Researcher: The target is a phosphotransferase from Rhizobium, possibly a single domain of it: MDLSWHSDDVLIDAARLIRRYHDATERLVASPAAHGVGLEAVCHNDLSPCNFVFRAGRPLAIIDFDSASPGPRMHDLGYAAWMWLDLGDDDIEPDLQRRRLTMFCRAYDANVDLPRVVDFIVLRQRILIAQGRRVGDATMERWADDCLQWTIRNLHNAFDTSDTNSGNAALGNV

The starting design is a 65-residue minibinder: MSLYFAVIILFASLTIFIYDDDFMDEVIDKLEEALEDFENTGNIEEFLEKLEEIKEFGEDFLEEN

Folding the sequences together gives this model.
């Protein structure tokens, strides 16, 4: 039983809504009234499915901005990918998850740098591990660490630049 | 107060983001104006008043939709 499984169409809709949210906030962090520090958007910082409003089975809105702050777009995209795809669930085939990750991220940005998204997934997992440790939530800490080990095992180096020119791609990349 | 923290406070008050382009364009325009006025004057009381107006605008939209 996997209550977090989302169809391809739902994943695409969520990724597009996140992109529209980031695009809409871009000028708030780069306007002449801003200090011009190179921040890309207002990150929501908690873009799990529970913070979306669904109507007719489709995500149409984002809620709960208590954690929001200016930051890089991929800080949100990495976390959203982790949560929406349930990255770390051993019951789902890794090849399927790599394909779903590619689809999700490309729905957000057709030119997305997938290796860099994986770096941000790892970053967000390490942040949650540290948070679980600080607040004494051993269940959260262990769960996030299991997800991190799964991510390292299955996603690290899975998306190298040679896949677009792949006559002789180096398949052993770590 | 830095602009970074003004944005954090602003978004802590935001109830919902909806994909309606016309509504969100208006919300973002109002947010940008509030940030510009705050940067020019430093007047926190006016900034907080504008946040309440933006919140009411969003609540009115949600009641109608």
């Amino acid at each position: 039983m996997d209550l977090s499984w989302h169809s391809d169409d739902v994943l695409i809709d969520a990724a597009r809504l996140i992109r529209r949210y980031h695009d809409a906030t871009e000028r708030l962090v780069a306007s002449p009234a801003a200090h011009g520090v190179g921040l890309e958007a207002v990150c929501h910082n908690d873009l799990s499915p529970c913070n979306f409003v669904f109507r007719a089975g489709r995500p149409l809105a984002i809620i709960d901005f208590d954690s929001a702050s200016p930051g890089p777009r991929m800080h949100d995209l990495g976390y959203a990918a982790w949560m929406w795809l349930d990255l770390g669930d051993d019951d789902i085939e890794p090849d399927l998850q790599r394909r779903r990750l590619t689809m999700f991220c490309r729905a957000y940005d057709a030119n997305v740098d997938l290796p860099r998204v994986v770096d941000f997934i790892v970053l967000r997992q390490r942040i949650l591990i540290a948070q679980g440790r600080r607040v004494g939530d051993a269940t959260m800490e262990r769960w996030a660490d299991d997800c991190l080990q799964w991510t390292i095992r299955n996603l690290h180096n899975a998306f190298d630049t040679s896949d677009t020119n792949s006559g002789n791609a180096a398949l052993g990349n770590v | 107060m830095s602009l970074y923290f003004a944005v954090i406070i602003l978004f802590a008050s935001l109830t919902i983001f909806i994909y309606d382009d016309d509504f969100m364009d208006e919300v973002i325009d109002k947010l940008e104006e509030a940030l510009e006025d705050f940067e020019n004057t430093g007047n926190i009381e006016e900034f907080l008043e504008k946040l309440e107006e933006i919140k009411e605008f969003g609540e009115d939209f949600l009641e109608e939709n």

How does it sit?

Modeller: The model finds no reliable placement for it on the target. All structures and changes in binding here are predictions, not measurements.

Researcher: Take a mutant with Tyr4Arg in the first helix, Leu14Ser and Tyr19Arg in the following loop, and Asp29Gln in the second helix.

Modeller: With the start unplaced, the old residues have no known partners. The mutant is less likely to bind, by the model. It has no settled position either, so contacts cannot explain the drop. The start remains our template, the design we build on and compare against.

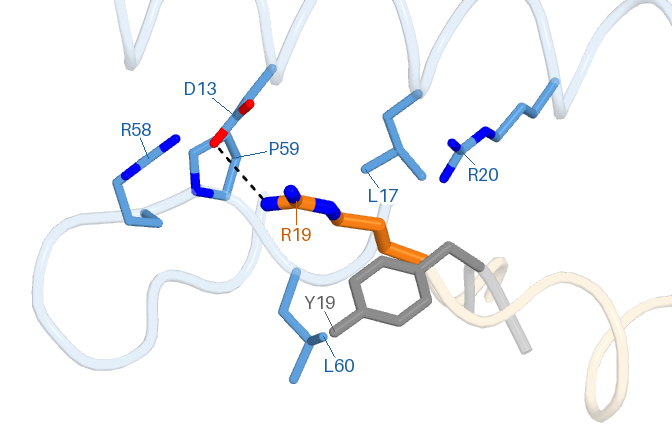
Tyr19Arg near target Leu17, Arg20 and Leu60, with old side chains gray, new ones orange and target residues blue. Throughout, dashed lines are the polar contacts of just the one model drawn; the text goes by what most predictions agree on, which may be fewer bonds.

Researcher: What about just Tyr4Gln and Leu14Glu?

Modeller: Again there are no old contacts to go on. The pair is predicted to destabilize the complex. Both swaps trade hydrophobic surface for polar groups, but without a dependable placement the cause stays open.

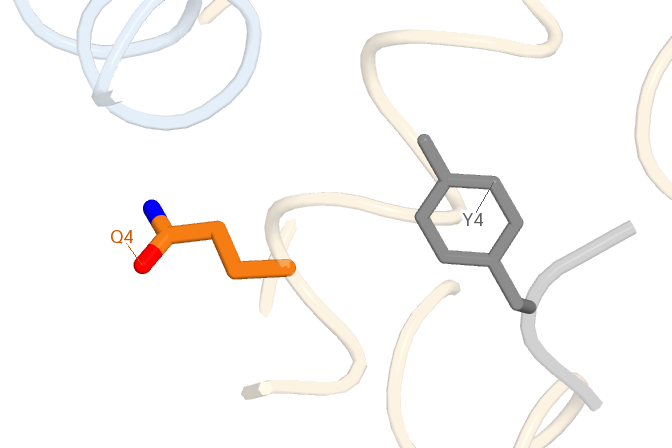
Tyr4Gln, with the old binder laid onto the new pose and no target residue close enough to draw.

Researcher: And Ile18Val with Tyr19Asp, side by side in the loop?

Modeller: Neither old residue has an assigned partner. This mutant is far more likely to bind, by the model, and becomes the template. It now takes a definite position: Val18 grazes target Leu60 and Ala61, while Asp19 rests against target Arg20 and forms a salt bridge with it. Pairing opposite charges may help locate the loop, though the swaps cannot be credited separately.

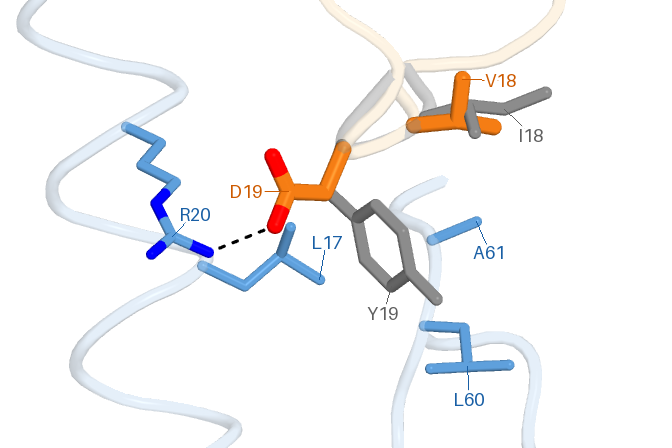
Ile18Val and Tyr19Asp with target Leu17, Arg20, Leu60 and Ala61.

Researcher: How does Ile8Phe with Asp29Asn fare?

Modeller: Ile8, in the first helix, lies against target Ser69, and Asp29 forms a salt bridge with target Arg27. The swaps are predicted to destabilize the complex greatly, so neither is kept. Phe8 still meets Ser69, but neutral Asn29 only hydrogen-bonds to Arg27. Binder Val7 also loses target Val42 and Pro70, and binder Phe11 loses target Tyr21. The bulky ring may displace the helix, and the missing charge may add to the cost.

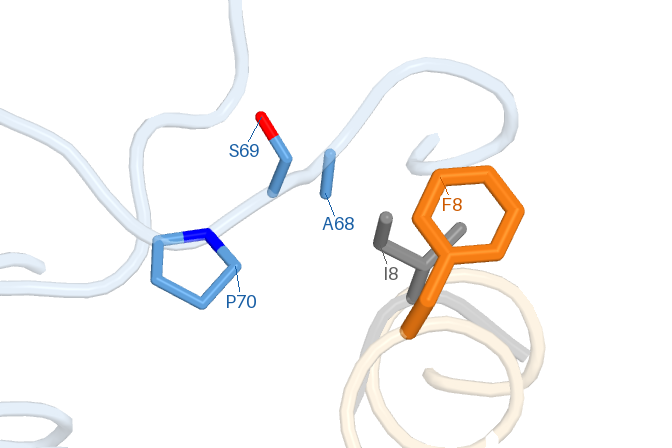
Ile8Phe with target Ala68, Ser69 and Pro70.

Researcher: Consider Leu3Arg in the first helix and Ile28Met in the second.

Modeller: Leu3 has no lasting contact, while Ile28 sits against target Ala24, Arg27 and Leu28. The model predicts that the pair stabilizes the complex, and both join the template. Arg3 hydrogen-bonds to the backbone of target Leu28. Met28 lies on target Ala24 and Thr25, with a backbone hydrogen bond to Arg27. Arginine's reach and methionine's flexibility could each help grip this target helix.

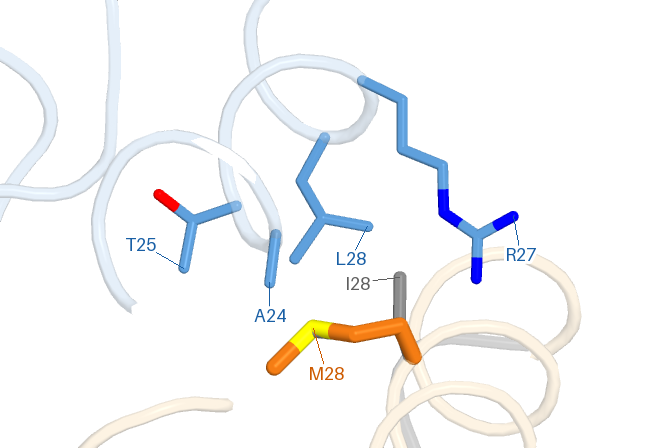
Ile28Met with target Ala24, Thr25, Arg27 and Leu28.

Researcher: What happens with Val18Leu and Asp29Thr?

Modeller: Val18 lightly touches target Leu60 and Ala61, and Asp29 pairs with target Arg27. By the model, this mutant is less likely to bind, and the template stands. Leu18 gains no contact from its extra size. Thr29 makes a hydrogen bond in place of the salt bridge, and binder Met28 loses its backbone bond to Arg27. A weaker hold on that arginine is a plausible cause.

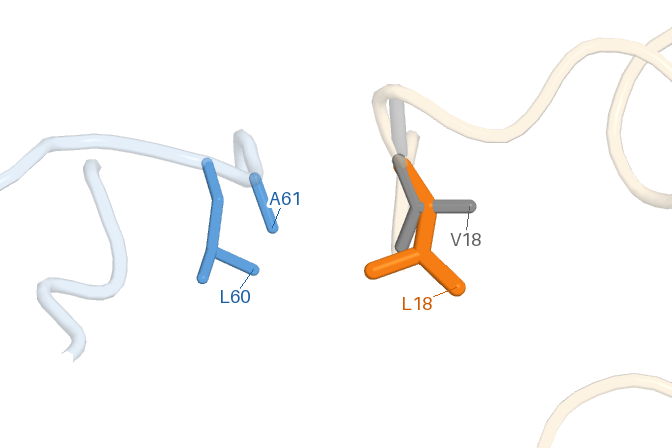
Val18Leu with target Leu60 and Ala61.

Researcher: And Ala12Lys in the first helix, with Asn65His at the binder's C-terminus?

Modeller: Ala12 skims target Phe65 and Asp66, and Asn65 skims target Arg55. Together the swaps are predicted to stabilize the complex, and both carry forward. Lys12 hydrogen-bonds to the backbone of Asp66, and His65 makes a backbone hydrogen bond to Arg55. The binder's loop also adjusts: Phe17 trades packing with target Ile62 for Phe65, and Asp19 settles against target Leu17 and Leu60. Binder Asp21 loses a salt bridge to target Arg20, which the new contacts seem to outweigh.

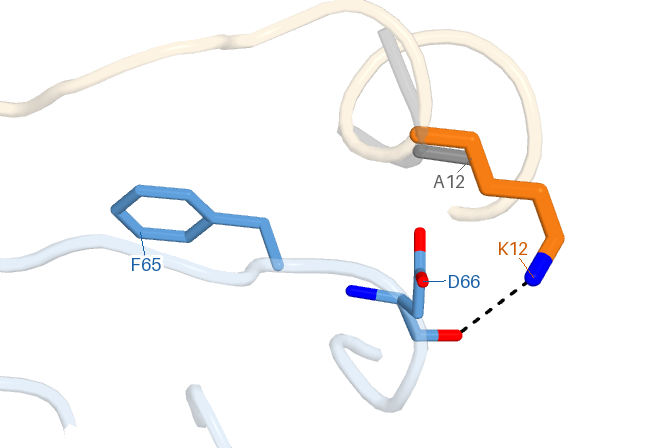
Ala12Lys with target Phe65 and Asp66.

Researcher: Take Val7Ile, Thr15Val, Phe17His and Asp21Leu together.

Modeller: Val7, in the first helix, contacts target Val42 and Pro70. In the loop, Thr15 brushes target Ile63, Asp64 and Phe65. Phe17 lies against target Leu17, Tyr21, Ala24 and Phe65, and pairs backbones with Ile62. Asp21, in the second helix, has no regular partner.

The mutant is more likely to bind, by the model, and becomes the template. Ile7 additionally reaches target Leu28, Val15 rests on Ile63, His17 on Ala61, and Leu21 on Arg20. Binder Ile16 takes over the backbone pairing with Ile62 and meets Phe65, while binder Val18 reaches target Leu17. Some packing is lost, including binder Phe11 against target Ala68. The loop appears to shift along the target's strand, perhaps seating its aliphatic side chains better, but no single swap can claim the gain.

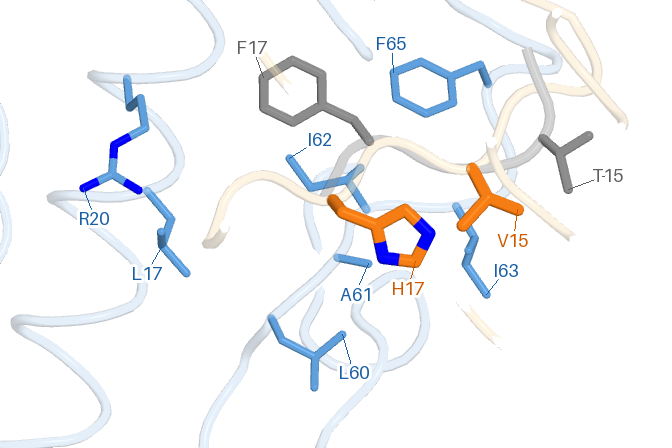
Phe17His and Thr15Val with target Leu17, Ala61, Ile62, Ile63 and Phe65.

Researcher: What about Ile54Val and Leu62Val in the third helix?

Modeller: Ile54 makes no sustained target contact, and Leu62 only just reaches target Val53. A large destabilization of the complex is predicted, so the template is unchanged. Neither valine holds a target contact. Binder His65 loses its bond to target Arg55, and binder Leu14 leaves target Phe65. Valine is smaller and less suited to helices, so the binder's own fold may suffer.

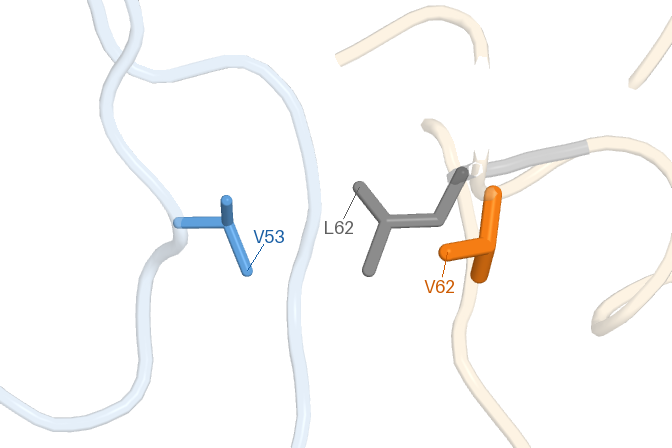
Leu62Val with target Val53.

Researcher: And Phe11Trp with Val18Met?

Modeller: Phe11, in the first helix, nestles among target Tyr21, Thr25, Leu28, Val42 and Phe65. Val18 by now contacts target Leu17, Tyr21, Ala61 and Ile62, with backbone hydrogen bonds to Arg20 and Leu60. The model makes this mutant far less likely to bind, and it is set aside. It no longer has a reliable placement. Either larger side chain may overfill a snug site.

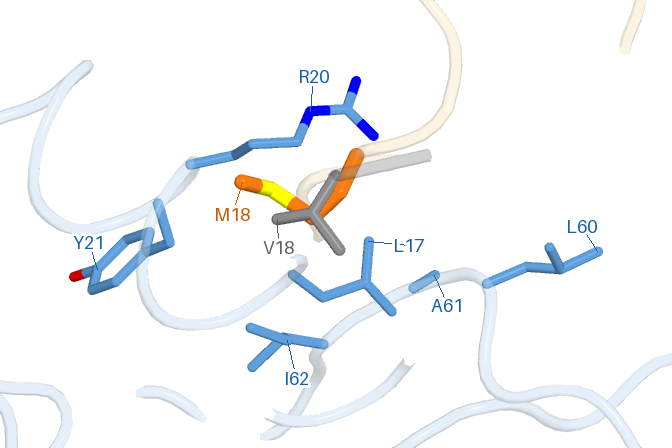
Val18Met with target Leu17, Tyr21, Leu60, Ala61 and Ile62.

Researcher: How about Tyr4Ala, Val18Ala, Asn40Glu and Leu62Val?

Modeller: Tyr4 covers target Leu39 and Pro70, Val18 occupies the site just described, and Leu62 grazes target Val53. Asn40, in the second helix, has no steady partner. The set is predicted to destabilize the complex greatly and is dropped. Ala4 keeps only Pro70. Ala18 retains the backbone bonds but packs only against target Leu17, while Glu40 and Val62 engage nothing. Lost hydrophobic burial probably outweighs the second helix's new contacts with target Tyr21, Arg27 and Leu28.

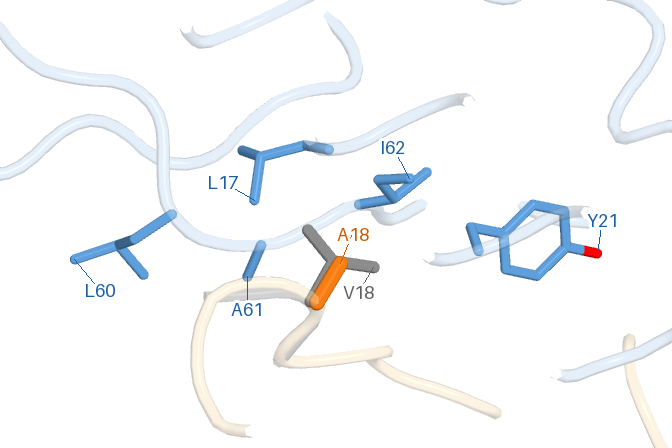
Val18Ala with target Leu17, Tyr21, Ala61 and Ile62.

Researcher: What do Lys12Glu and Leu14Ile do?

Modeller: In this template Lys12 only brushes target Phe65 and Asp66, and the loop's Leu14 leans on Phe65. The mutant is less likely to bind, by the model, so both originals stay. The contacts are unchanged and offer no explanation, although a glutamate beside Asp66 could bring charge repulsion.

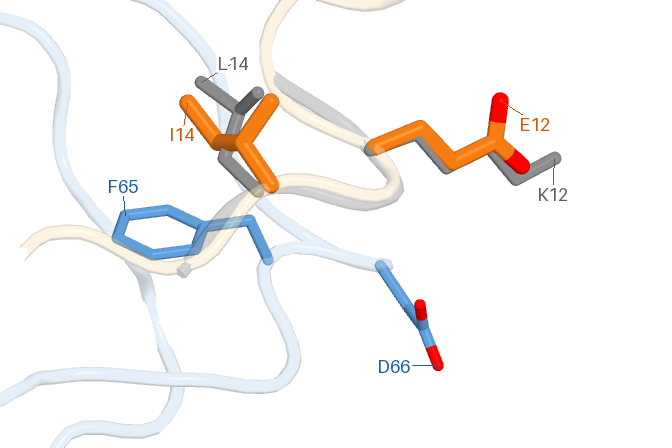
Lys12Glu and Leu14Ile with target Phe65 and Asp66.

Researcher: And Ile8Glu, with Glu46Leu in the third helix?

Modeller: Ile8 rests on target Ser69, while Glu46 has no persistent target contact. The predicted stability of the complex is about the same, and the template stays. Glu8 still meets Ser69, and Leu46 finds no partner. Binder Leu14 loses target Phe65 without evident cost, suggesting that contact is dispensable.

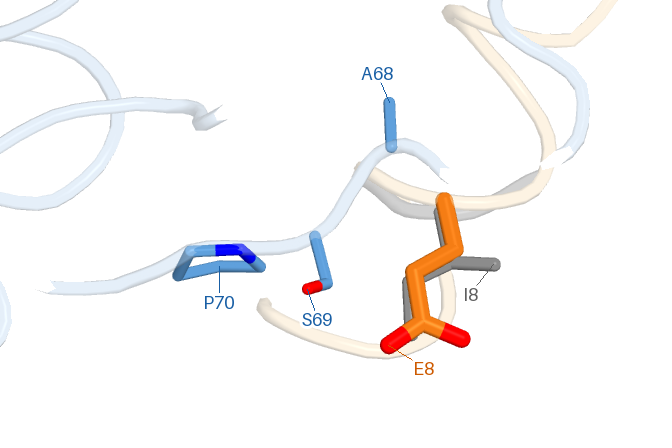
Ile8Glu with target Ala68, Ser69 and Pro70.

Researcher: What about Ile8Gln with Asp29Glu?

Modeller: The old partners are target Ser69 for Ile8 and target Arg27 for Asp29. By the model, this mutant is about as likely to bind as the template, which we keep. Gln8 stays against Ser69, now joined by binder Tyr4, so position 8 seems to accept polar side chains. Glu29 only grazes Arg27, while binder Glu32 packs against it. Keeping negative charge nearby may matter more than that exact salt bridge.

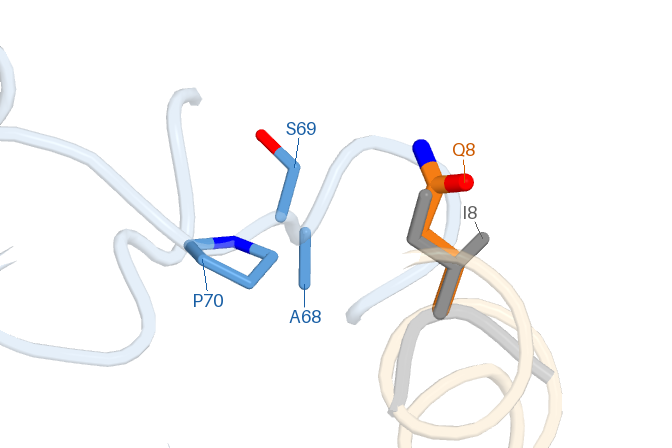
Ile8Gln with target Ala68, Ser69 and Pro70.

Researcher: Consider His17Tyr with Val18Ala.

Modeller: His17 lies on target Ala61, and Val18 sits among target Leu17, Tyr21, Ala61 and Ile62. The pair is predicted to destabilize the complex sharply and is not kept. Tyr17 adds target Leu60, but Ala18 again keeps its backbone bonds while packing only against Leu17. An underfilled site is the likely problem, though tyrosine's own effect is unknown.

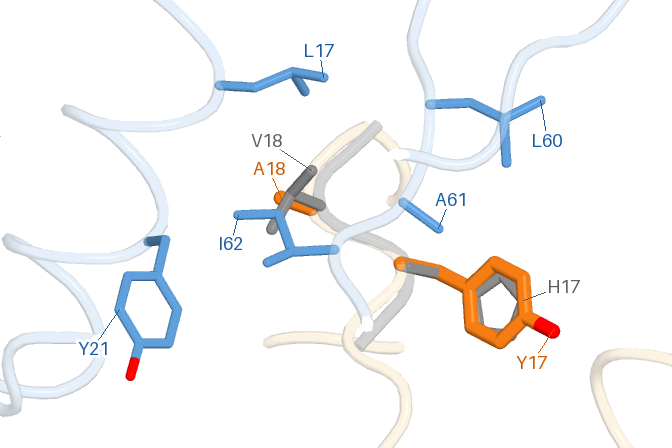
His17Tyr and Val18Ala with target Leu17, Tyr21, Leu60, Ala61 and Ile62.

Researcher: And Phe11Met with Met28Phe?

Modeller: Phe11 fills its hydrophobic site, and Met28 lies on target Ala24 and Thr25. The model rates this mutant less likely to bind, leaving the template in place. Met11 retains target Tyr21 and Phe65 but loses Thr25, Leu28 and Val42. Phe28 spreads onto Tyr21 and Leu28, while binder Glu32 loses Leu28. The new ring apparently cannot make up for the one removed.

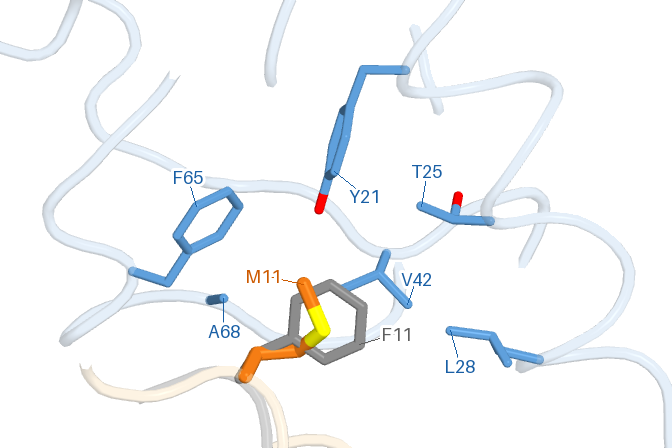
Phe11Met with target Tyr21, Thr25, Leu28, Val42 and Phe65.

Researcher: Take Arg3Lys, Ile7Leu, Val15Ala and Val18Ala.

Modeller: Arg3 bonds to the backbone of target Leu28, and Ile7 contacts target Leu28, Val42 and Pro70. Val15 rests on target Ile63, and Val18 anchors the loop. This mutant is far less likely to bind, by the model, and is discarded. It cannot be placed with any certainty. Trimming both valines may loosen the loop, but the other swaps could contribute.

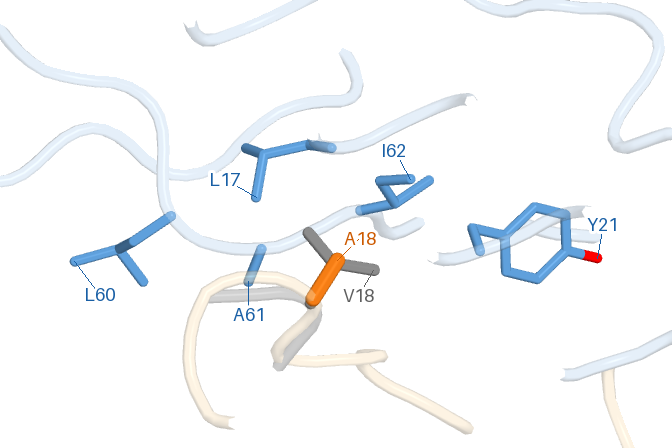
Val18Ala with target Leu17, Tyr21, Leu60, Ala61 and Ile62.

Researcher: What about Arg3Lys with Phe11Tyr?

Modeller: Arg3 holds the backbone of target Leu28, and Phe11 contacts target Tyr21, Thr25, Leu28, Val42 and Phe65. The swaps are predicted to destabilize the complex greatly, so neither is adopted. Lys3 preserves the hydrogen bond, while Tyr11 exchanges Thr25 for target Ala68. The second helix gains some contacts, though binder Glu32 loses Leu28. Burying a hydroxyl in this largely nonpolar site may be costly, but lysine cannot be ruled out.

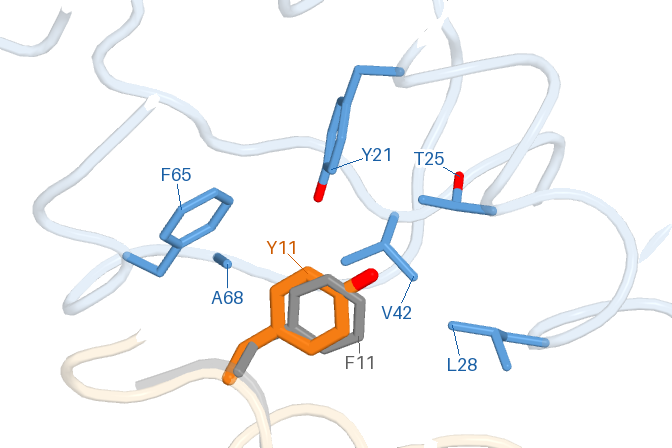
Phe11Tyr with target Tyr21, Thr25, Leu28, Val42, Phe65 and Ala68.

Researcher: Which design comes out best overall?

Modeller: The template carrying Leu3Arg, Val7Ile, Ala12Lys, Thr15Val, Phe17His, Ile18Val, Tyr19Asp, Asp21Leu, Ile28Met and Asn65His: MSRYFAIIILFKSLVIHVDDLDFMDEVMDKLEEALEDFENTGNIEEFLEKLEEIKEFGEDFLEEH

By the model, it is far more likely to bind than the start, and its interface is confidently predicted.

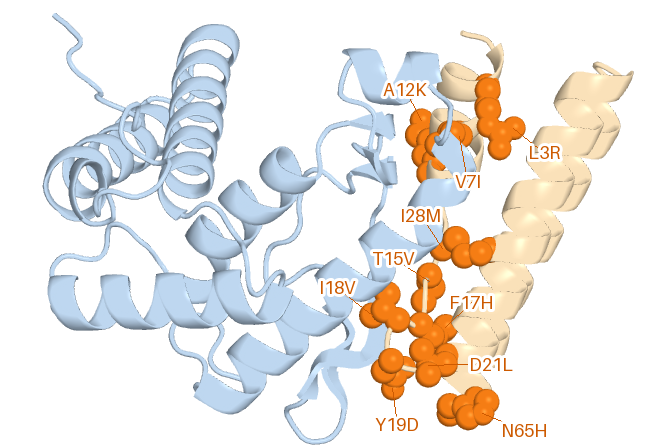
The whole final complex, with the target pale blue, the binder pale orange and side chains that differ from the start as orange spheres.

Researcher: So what does this target want from a binder?

Modeller: The predictions favor closely fitted hydrophobic side chains, though every swap came with others, so individual preferences are inferences. In the binder's first helix, they favor Phe11 against target Tyr21, Leu28, Val42 and Phe65, supported by Tyr4 and Ile7 around target Pro70. In the loop, they favor compact, branched Val18 against target Leu17, Tyr21 and Ile62, with the backbones of binder Ile16, Val18 and Asp19 pairing with the target's strand at Leu60 and Ile62.

The second helix sets Met28, Leu31 and Leu35 along the target's Ala24 to Leu28 stretch and offers acidic Asp29 and Glu32 to target Arg27. Binder Arg3 and His65 add hydrogen bonds at the edges, and position 8 tolerates glutamate or glutamine.

The predictions argue against tryptophan, tyrosine or methionine at binder position 11, and against shrinking or enlarging Val18. They also caution against a bulky ring at 8, an acid at 12, a neutral residue at 29, and valines in the third helix at 54 and 62.